# Fitting a nanobody to the strands and loops of a cupin

How do you grip a surface where charged side chains, hydrophobic patches and exposed backbone lie side by side? Each needs a different partner, and one binder has to supply them all. That is the problem posed by our target, the ChrR Cupin-like domain-containing protein from Rhodococcus jostii. Every structure and outcome here comes from a model's prediction rather than an experiment.

The target: MPKPEMEFHRTQARWVQPEDAAPGVWEQQLSHDPETGDTSLLQRYDPGTRTTAGVITHEFWEEVLLLEGDLRDITLNRTFTAGMYACRPPGMRHGPYLSTLGCLMFVNTRYPTGA

The starting nanobody: QVQLVESGGGLVQAGGSLRLSCAASGRTSDLNIMGWFRQAQGKEREFVATISVRRGRLYYTNSVKGRFTISRDDATNTVYLQMNSLKPEDTAIYYCAAVRNVYTNGIYFDDGDVYWGQGTQVTVSS

This is the structural model for those sequences.
Amino acid sequence: MPKPEMEFHRTQARWVQPEDAAPGVWEQQLSHDPETGDTSLLQRYDPGTRTTAGVITHEFWEEVLLLEGDLRDITLNRTFTAGMYACRPPGMRHGPYLSTLGCLMFVNTRYPTGA
Amino acid sequence: QVQLVESGGGLVQAGGSLRLSCAASGRTSDLNIMGWFRQAQGKEREFVATISVRRGRLYYTNSVKGRFTISRDDATNTVYLQMNSLKPEDTAIYYCAAVRNVYTNGIYFDDGDVYWGQGTQVTVSS
Repeated sequence: MPKPEMEFHRTQARWVQPEDAAPGVWEQQLSHDPETGDTSLLQRYDPGTRTTAGVITHEFWEEVLLLEGDLRDITLNRTFTAGMYACRPPGMRHGPYLSTLGCLMFVNTRYPTGA
Repeated sequence: QVQLVESGGGLVQAGGSLRLSCAASGRTSDLNIMGWFRQAQGKEREFVATISVRRGRLYYTNSVKGRFTISRDDATNTVYLQMNSLKPEDTAIYYCAAVRNVYTNGIYFDDGDVYWGQGTQVTVSS
């Protein structure tokens, strides 16, 4: 089944803590394609949240729009804030991150075709 | 640029109350989150409370829940921290912090910064 047809609706208030994420990282799935694994979600960092040590890579394309707050890439020593956008191809090295005031992000992940 | 000026600190007996203020000036139309941090002597700066400017979402560190209240006056870009039932362990320099959106006028590139005030001392005596 592809992603469902969903018009504007209130997002659910239920946040879940991903199993392998650092304390203070929360996610809310918005839509999911069970055949491809493609997902859209909200991701929230509580104030003071630091991701686990080490550079992050993913096997999927990841697009991120920062909606609120701050996110510091520790490797680059650069702080990103609301309104900024990232597009990460599979294998792109990024992070780790620290959020000082907390942040909220829209995240879309999609797997390469034919993978 | 955003400038933050704290006020309202001082000496108070345990059990007492203080209200801190943080006035923001400069490019304030894009303020996104404001908050309070504190640093006791010899310790790392720690999160106390934050408020999302548009959504009003509040966060508190566990040790202050039920005693401290963060609030904001939209008209004056001022954030308050009402501190009740103060304890000696609340003694610290309290810092205001803020972040703003970088999305302006279709030109997106403005490195993000967390802005900090100079701090205001709160001392709670037993």

Numbering runs sequentially along each chain, with no antibody scheme. At the outset, the binder's CDR2 loop meets target Glu68 with Ser52, Arg55 and Arg57. Binder Ile33, Phe37 and Val99 gather around target Leu101, while CDR3 runs along the target from Arg78 to Met84. Each trial mutates the working design, our best nanobody so far.

## Trial 1

We begin with p.Gly35Asp/p.Arg55His/p.Asn101Ile, which underperforms badly in silico. The model cannot place this variant reliably, so we reason from the old contacts. Histidine probably cannot sustain binder Arg55's salt bridge to target Glu68, aspartate brings charge near target Leu101, and isoleucine reshapes a contact with target Ala82. Any could be responsible, and we keep the starting design.

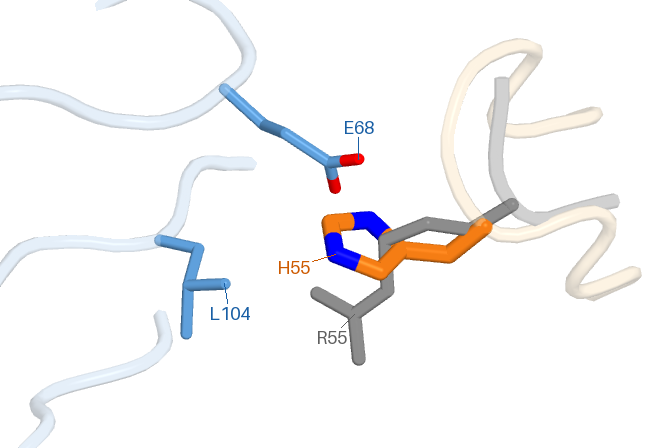
Here p.Arg55His is laid onto the earlier pose, with the old side chain gray, the new one orange, and target Glu68 and Leu104 blue. In every panel, a dashed line is a polar contact in that particular model; the text goes by what most predictions agree on, which may be fewer bonds.

## Trial 2

With p.Ala98Gln/p.Asp111Gln, the prediction is essentially unchanged. In CDR3, position 98 only grazes target Leu101 either way, while neutral Gln111 gives up the salt bridge to target Arg78. That bridge may be dispensable here, or offset by other shifts, such as binder Phe109 settling against target Met84. Neither mutation is kept.

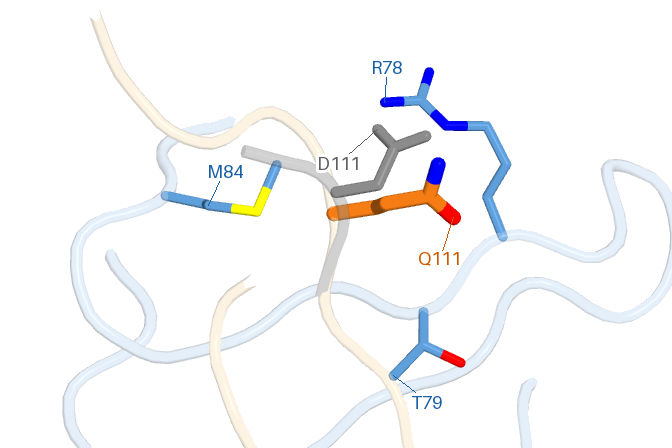
The p.Asp111Gln mutation is shown with target Arg78, Thr79 and Met84.

## Trial 3

The pair p.Asn32Ser/p.Tyr103Phe is favored by the calculation and becomes the working design. In CDR1, the shorter serine loses asparagine's packing against target Glu68 and its hydrogen bond to the target's Gly69 backbone. In CDR3, Phe103 rests on target Gly83, whereas tyrosine had no lasting contact. Perhaps the less polar ring outweighs the losses, but we cannot separate the two effects.

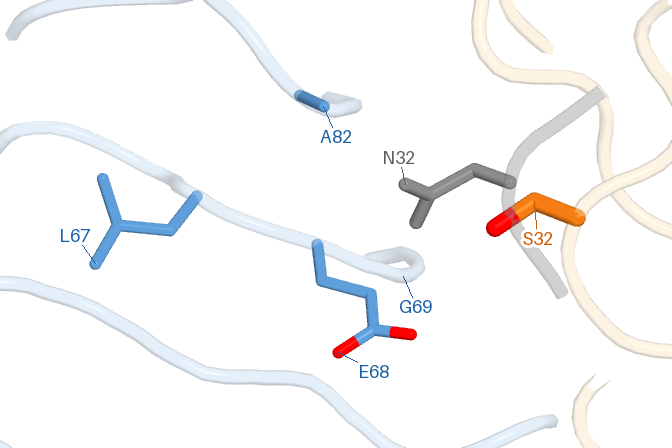
We see p.Asn32Ser with target Leu67, Glu68, Gly69 and Ala82.

## Trial 4

Next, p.Gly35Thr/p.Tyr108Asp is expected to hurt severely, and we discard it. No dependable pose emerges. In the working design, CDR3's Tyr108 lies against target Gly83 and Met84 and hydrogen-bonds to their backbone, which a short aspartate would struggle to reproduce. Alternatively, threonine may crowd the space at binder position 35, near target Leu101.

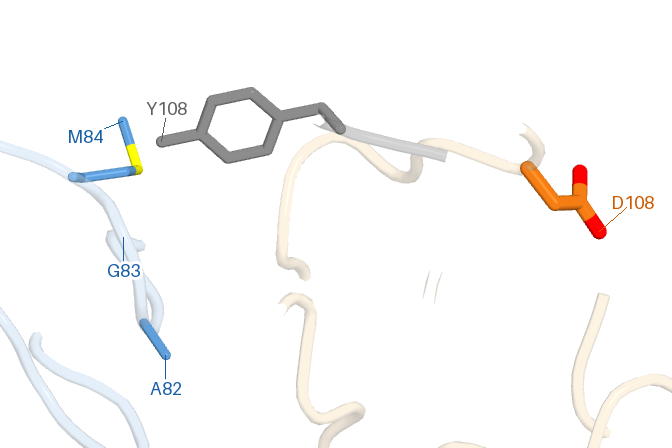
Overlaid on the earlier pose, p.Tyr108Asp appears with target Ala82, Gly83 and Met84.

## Trial 5

The triple p.Ser32Asp/p.Ile33Val/p.Ala98Val outperforms the working design in silico, so all three carry forward. Binder Asp32 restores the packing on target Glu68 and the hydrogen bond to the target's Gly69 backbone. Notice that this brings two negative charges together; the fit may compensate for the repulsion. Binder Val33 touches target Glu68 and Leu101, where isoleucine had been touching only the leucine. Binder Val98 stays at the fringe of the interface.

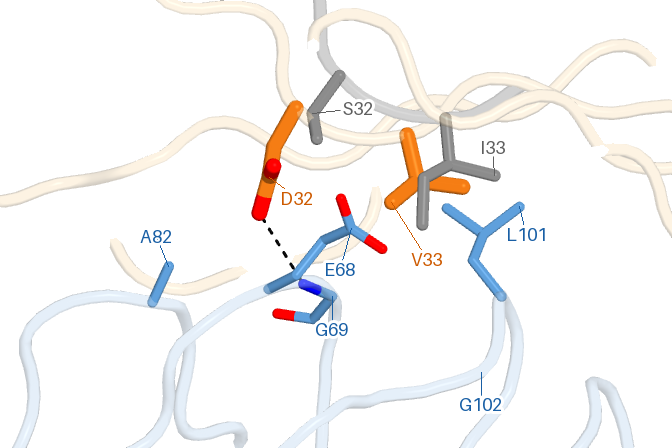
This view shows p.Ile33Val/p.Ser32Asp with target Glu68, Gly69 and Leu101.

## Trial 6

The calculation strongly disfavors p.Val102Phe/p.Val114Tyr, and both CDR3 mutations are dropped. Yet binder Phe102 gains a backbone hydrogen bond with target Ala82 and packs against target Gly83. Binder Tyr114 retains valine's contacts with target Asp70 and Thr100, hydrogen-bonds to the latter and reaches target Leu101. These added contacts do not explain the result.

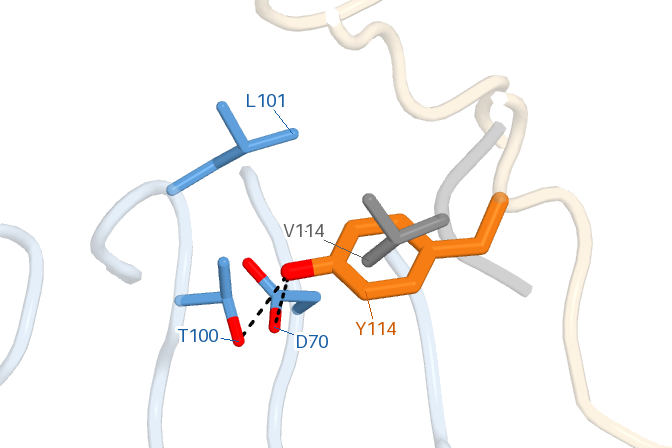
The p.Val114Tyr mutation is drawn with target Asp70, Thr100 and Leu101.

## Trial 7

The variant p.Thr50Val/p.Asp113Ile is expected to be a much weaker binder. It has no trustworthy pose, and we set it aside. CDR2's Thr50 sits against target Pro47 and Leu101; valine has a similar shape but no hydroxyl. CDR3's Asp113 only skims target Thr79 and Thr81. Either polar group might support the nanobody's own conformation.

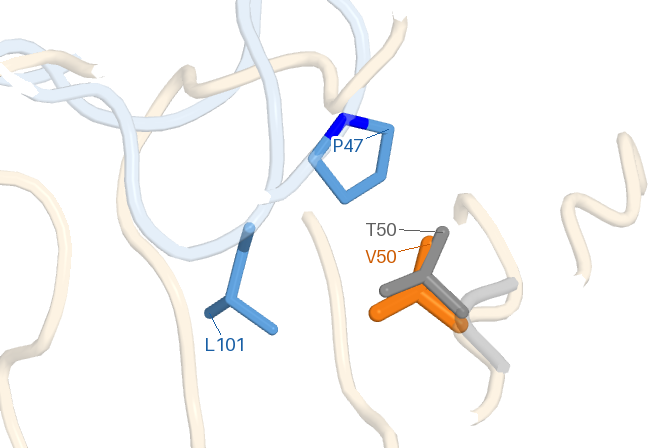
Here p.Thr50Val is placed on the earlier pose beside target Pro47 and Leu101.

## Trial 8

Now take p.Asp32Lys/p.Asn101Met/p.Phe103Tyr, which underperforms by a wide margin in silico. Lysine near target Glu68 looks attractive on paper, but the model finds no convincing complex. The mutations put at risk binder Asp32's hydrogen bond to target Gly69, along with CDR3's packing on target Ala82 and Gly83. We cannot assign the blame, and the working design stands.

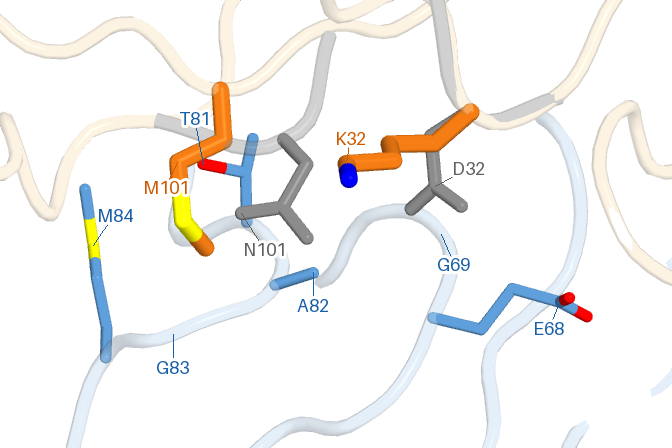
The earlier pose carries p.Asn101Met/p.Asp32Lys, with target Glu68, Gly69 and Thr81 through Met84.

## Trial 9

Together, p.Arg100Leu/p.Phe109Gln are expected to help, and we adopt both. Before and after, binder position 100 merely brushes the target, and position 109 makes no stable contact. The gains appear elsewhere in CDR3: Phe103 reaches target Ala82, Asp111 regains its salt bridge to target Arg78, and Gly112 its backbone hydrogen bond to target Thr79. This suggests an indirect effect on how the loop sits.

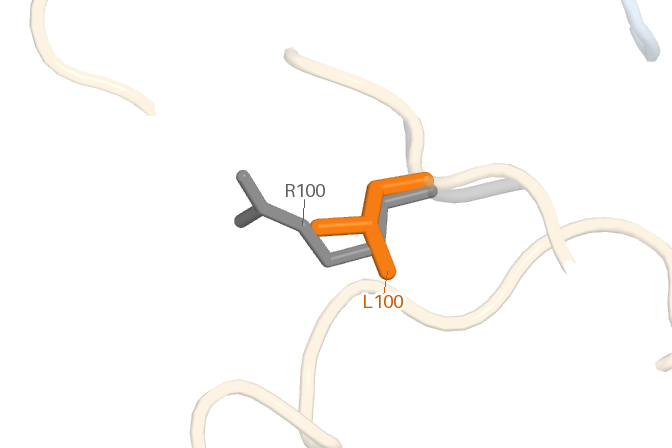
The p.Arg100Leu mutation appears with no target residue near enough to draw.

## Trial 10

The combination p.Arg55Tyr/p.Leu100His is disfavored by the calculation and is not retained. Binder Tyr55 can lean on target Glu68 but cannot replace arginine's salt bridge. Binder His100 remains peripheral, though the backbone bond from binder Gly112 to target Thr79 disappears. Either lost polar interaction could account for the decline.

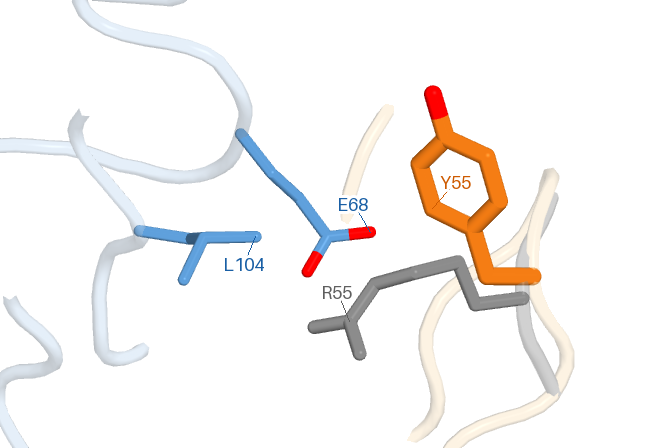
We see p.Arg55Tyr with target Glu68 and Leu104.

## Trial 11

With p.Val33Gln/p.Val99Ile, we expect a far weaker binder. The model cannot settle on a pose. Both binder valines press against target Leu101, with Val33 also meeting target Glu68, and Val99 target Gly69 and Asp70. Larger side chains may not fit together here, and glutamine adds polarity beside a leucine. We keep the valines.

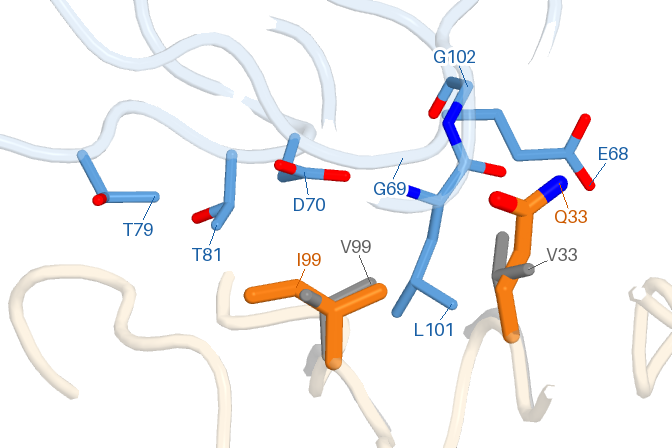
Superimposed on the earlier pose, p.Val99Ile/p.Val33Gln is shown with target Glu68, Gly69, Asp70 and Leu101.

## Trial 12

The calculation favors p.Val102Gly/p.Asp113Glu, giving us a new working design. Binder Gly102 loses valine's packing on target Gly83 but preserves the backbone hydrogen bond to target Ala82, which needs no side chain. Binder Glu113, like aspartate, hardly touches target Thr79 and Thr81. Glycine might ease strain in CDR3, but the contacts offer no clear explanation.

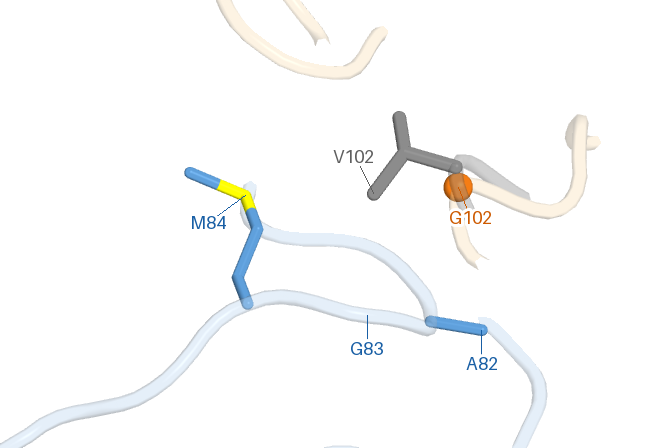
This view shows p.Val102Gly with target Ala82, Gly83 and Met84.

## Trial 13

In silico, p.Gly35Arg/p.Tyr108Ser underperforms heavily, so we leave it behind. Its placement is uncertain. Binder Tyr108 by now has no persistent target contact, so suspicion falls on the bulky arginine near target Leu101. Aspartate, threonine and arginine at binder position 35 have each accompanied a steep decline. That suggests little room there, although none is tested alone.

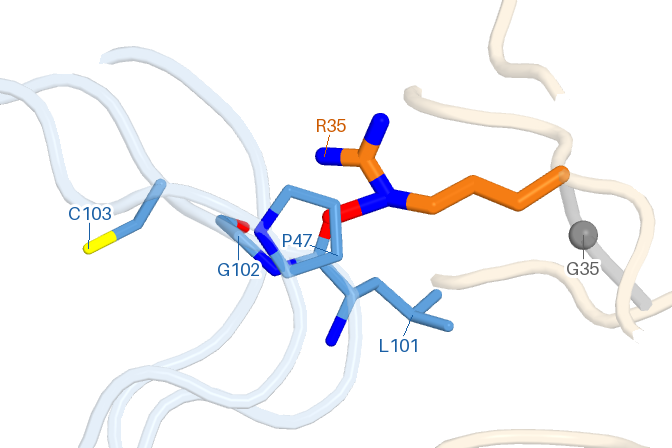
The p.Gly35Arg mutation appears with target Pro47, Leu101, Gly102 and Cys103.

## Trial 14

The pair p.Ala97Tyr/p.Asp111Tyr is expected to hurt greatly and is rejected. Again there is no reliable pose. Tyrosine removes binder Asp111's charge pairing with target Arg78, but trial 2 tolerated that loss. Bulk seems the likelier problem, either there or at binder position 97, near target Leu101.

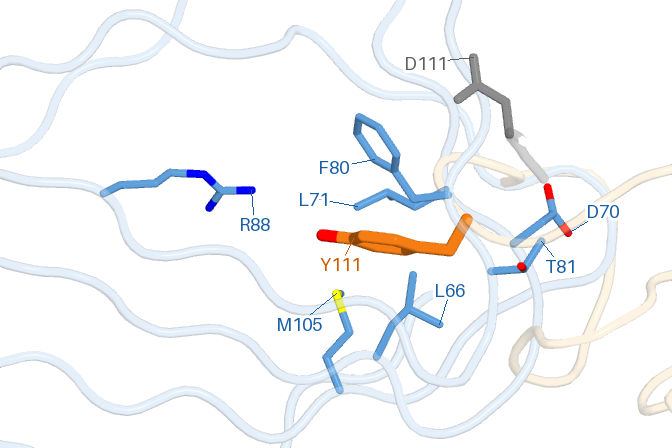
Here p.Asp111Tyr is set on the earlier pose among target residues including Asp70, Phe80, Thr81 and Arg88.

## Trial 15

For p.Phe103Trp/p.Tyr108Asp, the calculation is about even, and the working design stays. Binder Trp103 covers the same target residues as phenylalanine: Leu65, Leu67, Ala82 and Gly83. Binder position 108 stays disengaged. Tolerance of aspartate there hints that p.Gly35Thr caused the trouble in trial 4, though Tyr108 still had contacts to lose then.

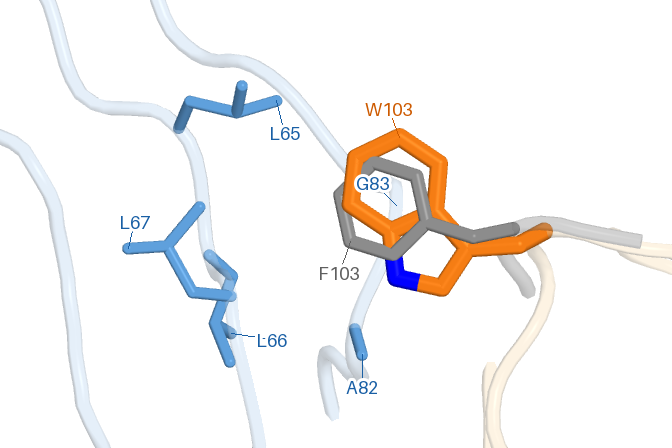
We see p.Phe103Trp with target Leu65, Leu66, Leu67, Ala82 and Gly83.

## What this target wants

The overall best design comes from trial 12 and carries p.Asn32Asp/p.Ile33Val/p.Ala98Val/p.Arg100Leu/p.Val102Gly/p.Tyr103Phe/p.Phe109Gln/p.Asp113Glu. It far outperforms the start in silico, and its interface is predicted with confidence.

Its sequence: QVQLVESGGGLVQAGGSLRLSCAASGRTSDLDVMGWFRQAQGKEREFVATISVRRGRLYYTNSVKGRFTISRDDATNTVYLQMNSLKPEDTAIYYCAVVLNGFTNGIYQDDGEVYWGQGTQVTVSS

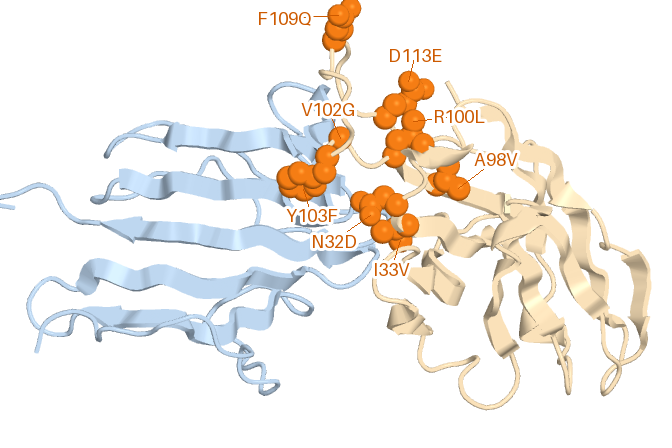
The whole final complex shows the target in pale blue and the binder in pale orange, with side chains that differ from the start as orange spheres.

The predictions favor compact binder residues around target Leu101: Val33, Thr50 and Val99. Framework aromatics complete the cover, with Phe37 and Trp116 on target Thr100, and Phe47 and Tyr59 on target Pro47. At binder position 103, phenylalanine or tryptophan suits the patch around target Leu65 and Leu67.

For target Glu68, they favor a hydrogen-bond donor and a positive charge, supplied by binder Ser52 and Arg55. The target's backbone finds partners too: binder Asp32, Arg54, Gly102 and Gly112 bond to target Gly69, Leu67, Ala82 and Thr79, respectively. Binder Asp111 pairs with target Arg78, though that bridge appears negotiable.

The calculations disfavor variants that replace binder Gly35, remove the charge of Arg55, put large rings at binder positions 97, 102, 111 or 114, or make positions 50 and 113 nonpolar. Because mutations always come in groups, each warning is an inference. Overall, the predictions favor a close fit and well-placed polar partners over added bulk.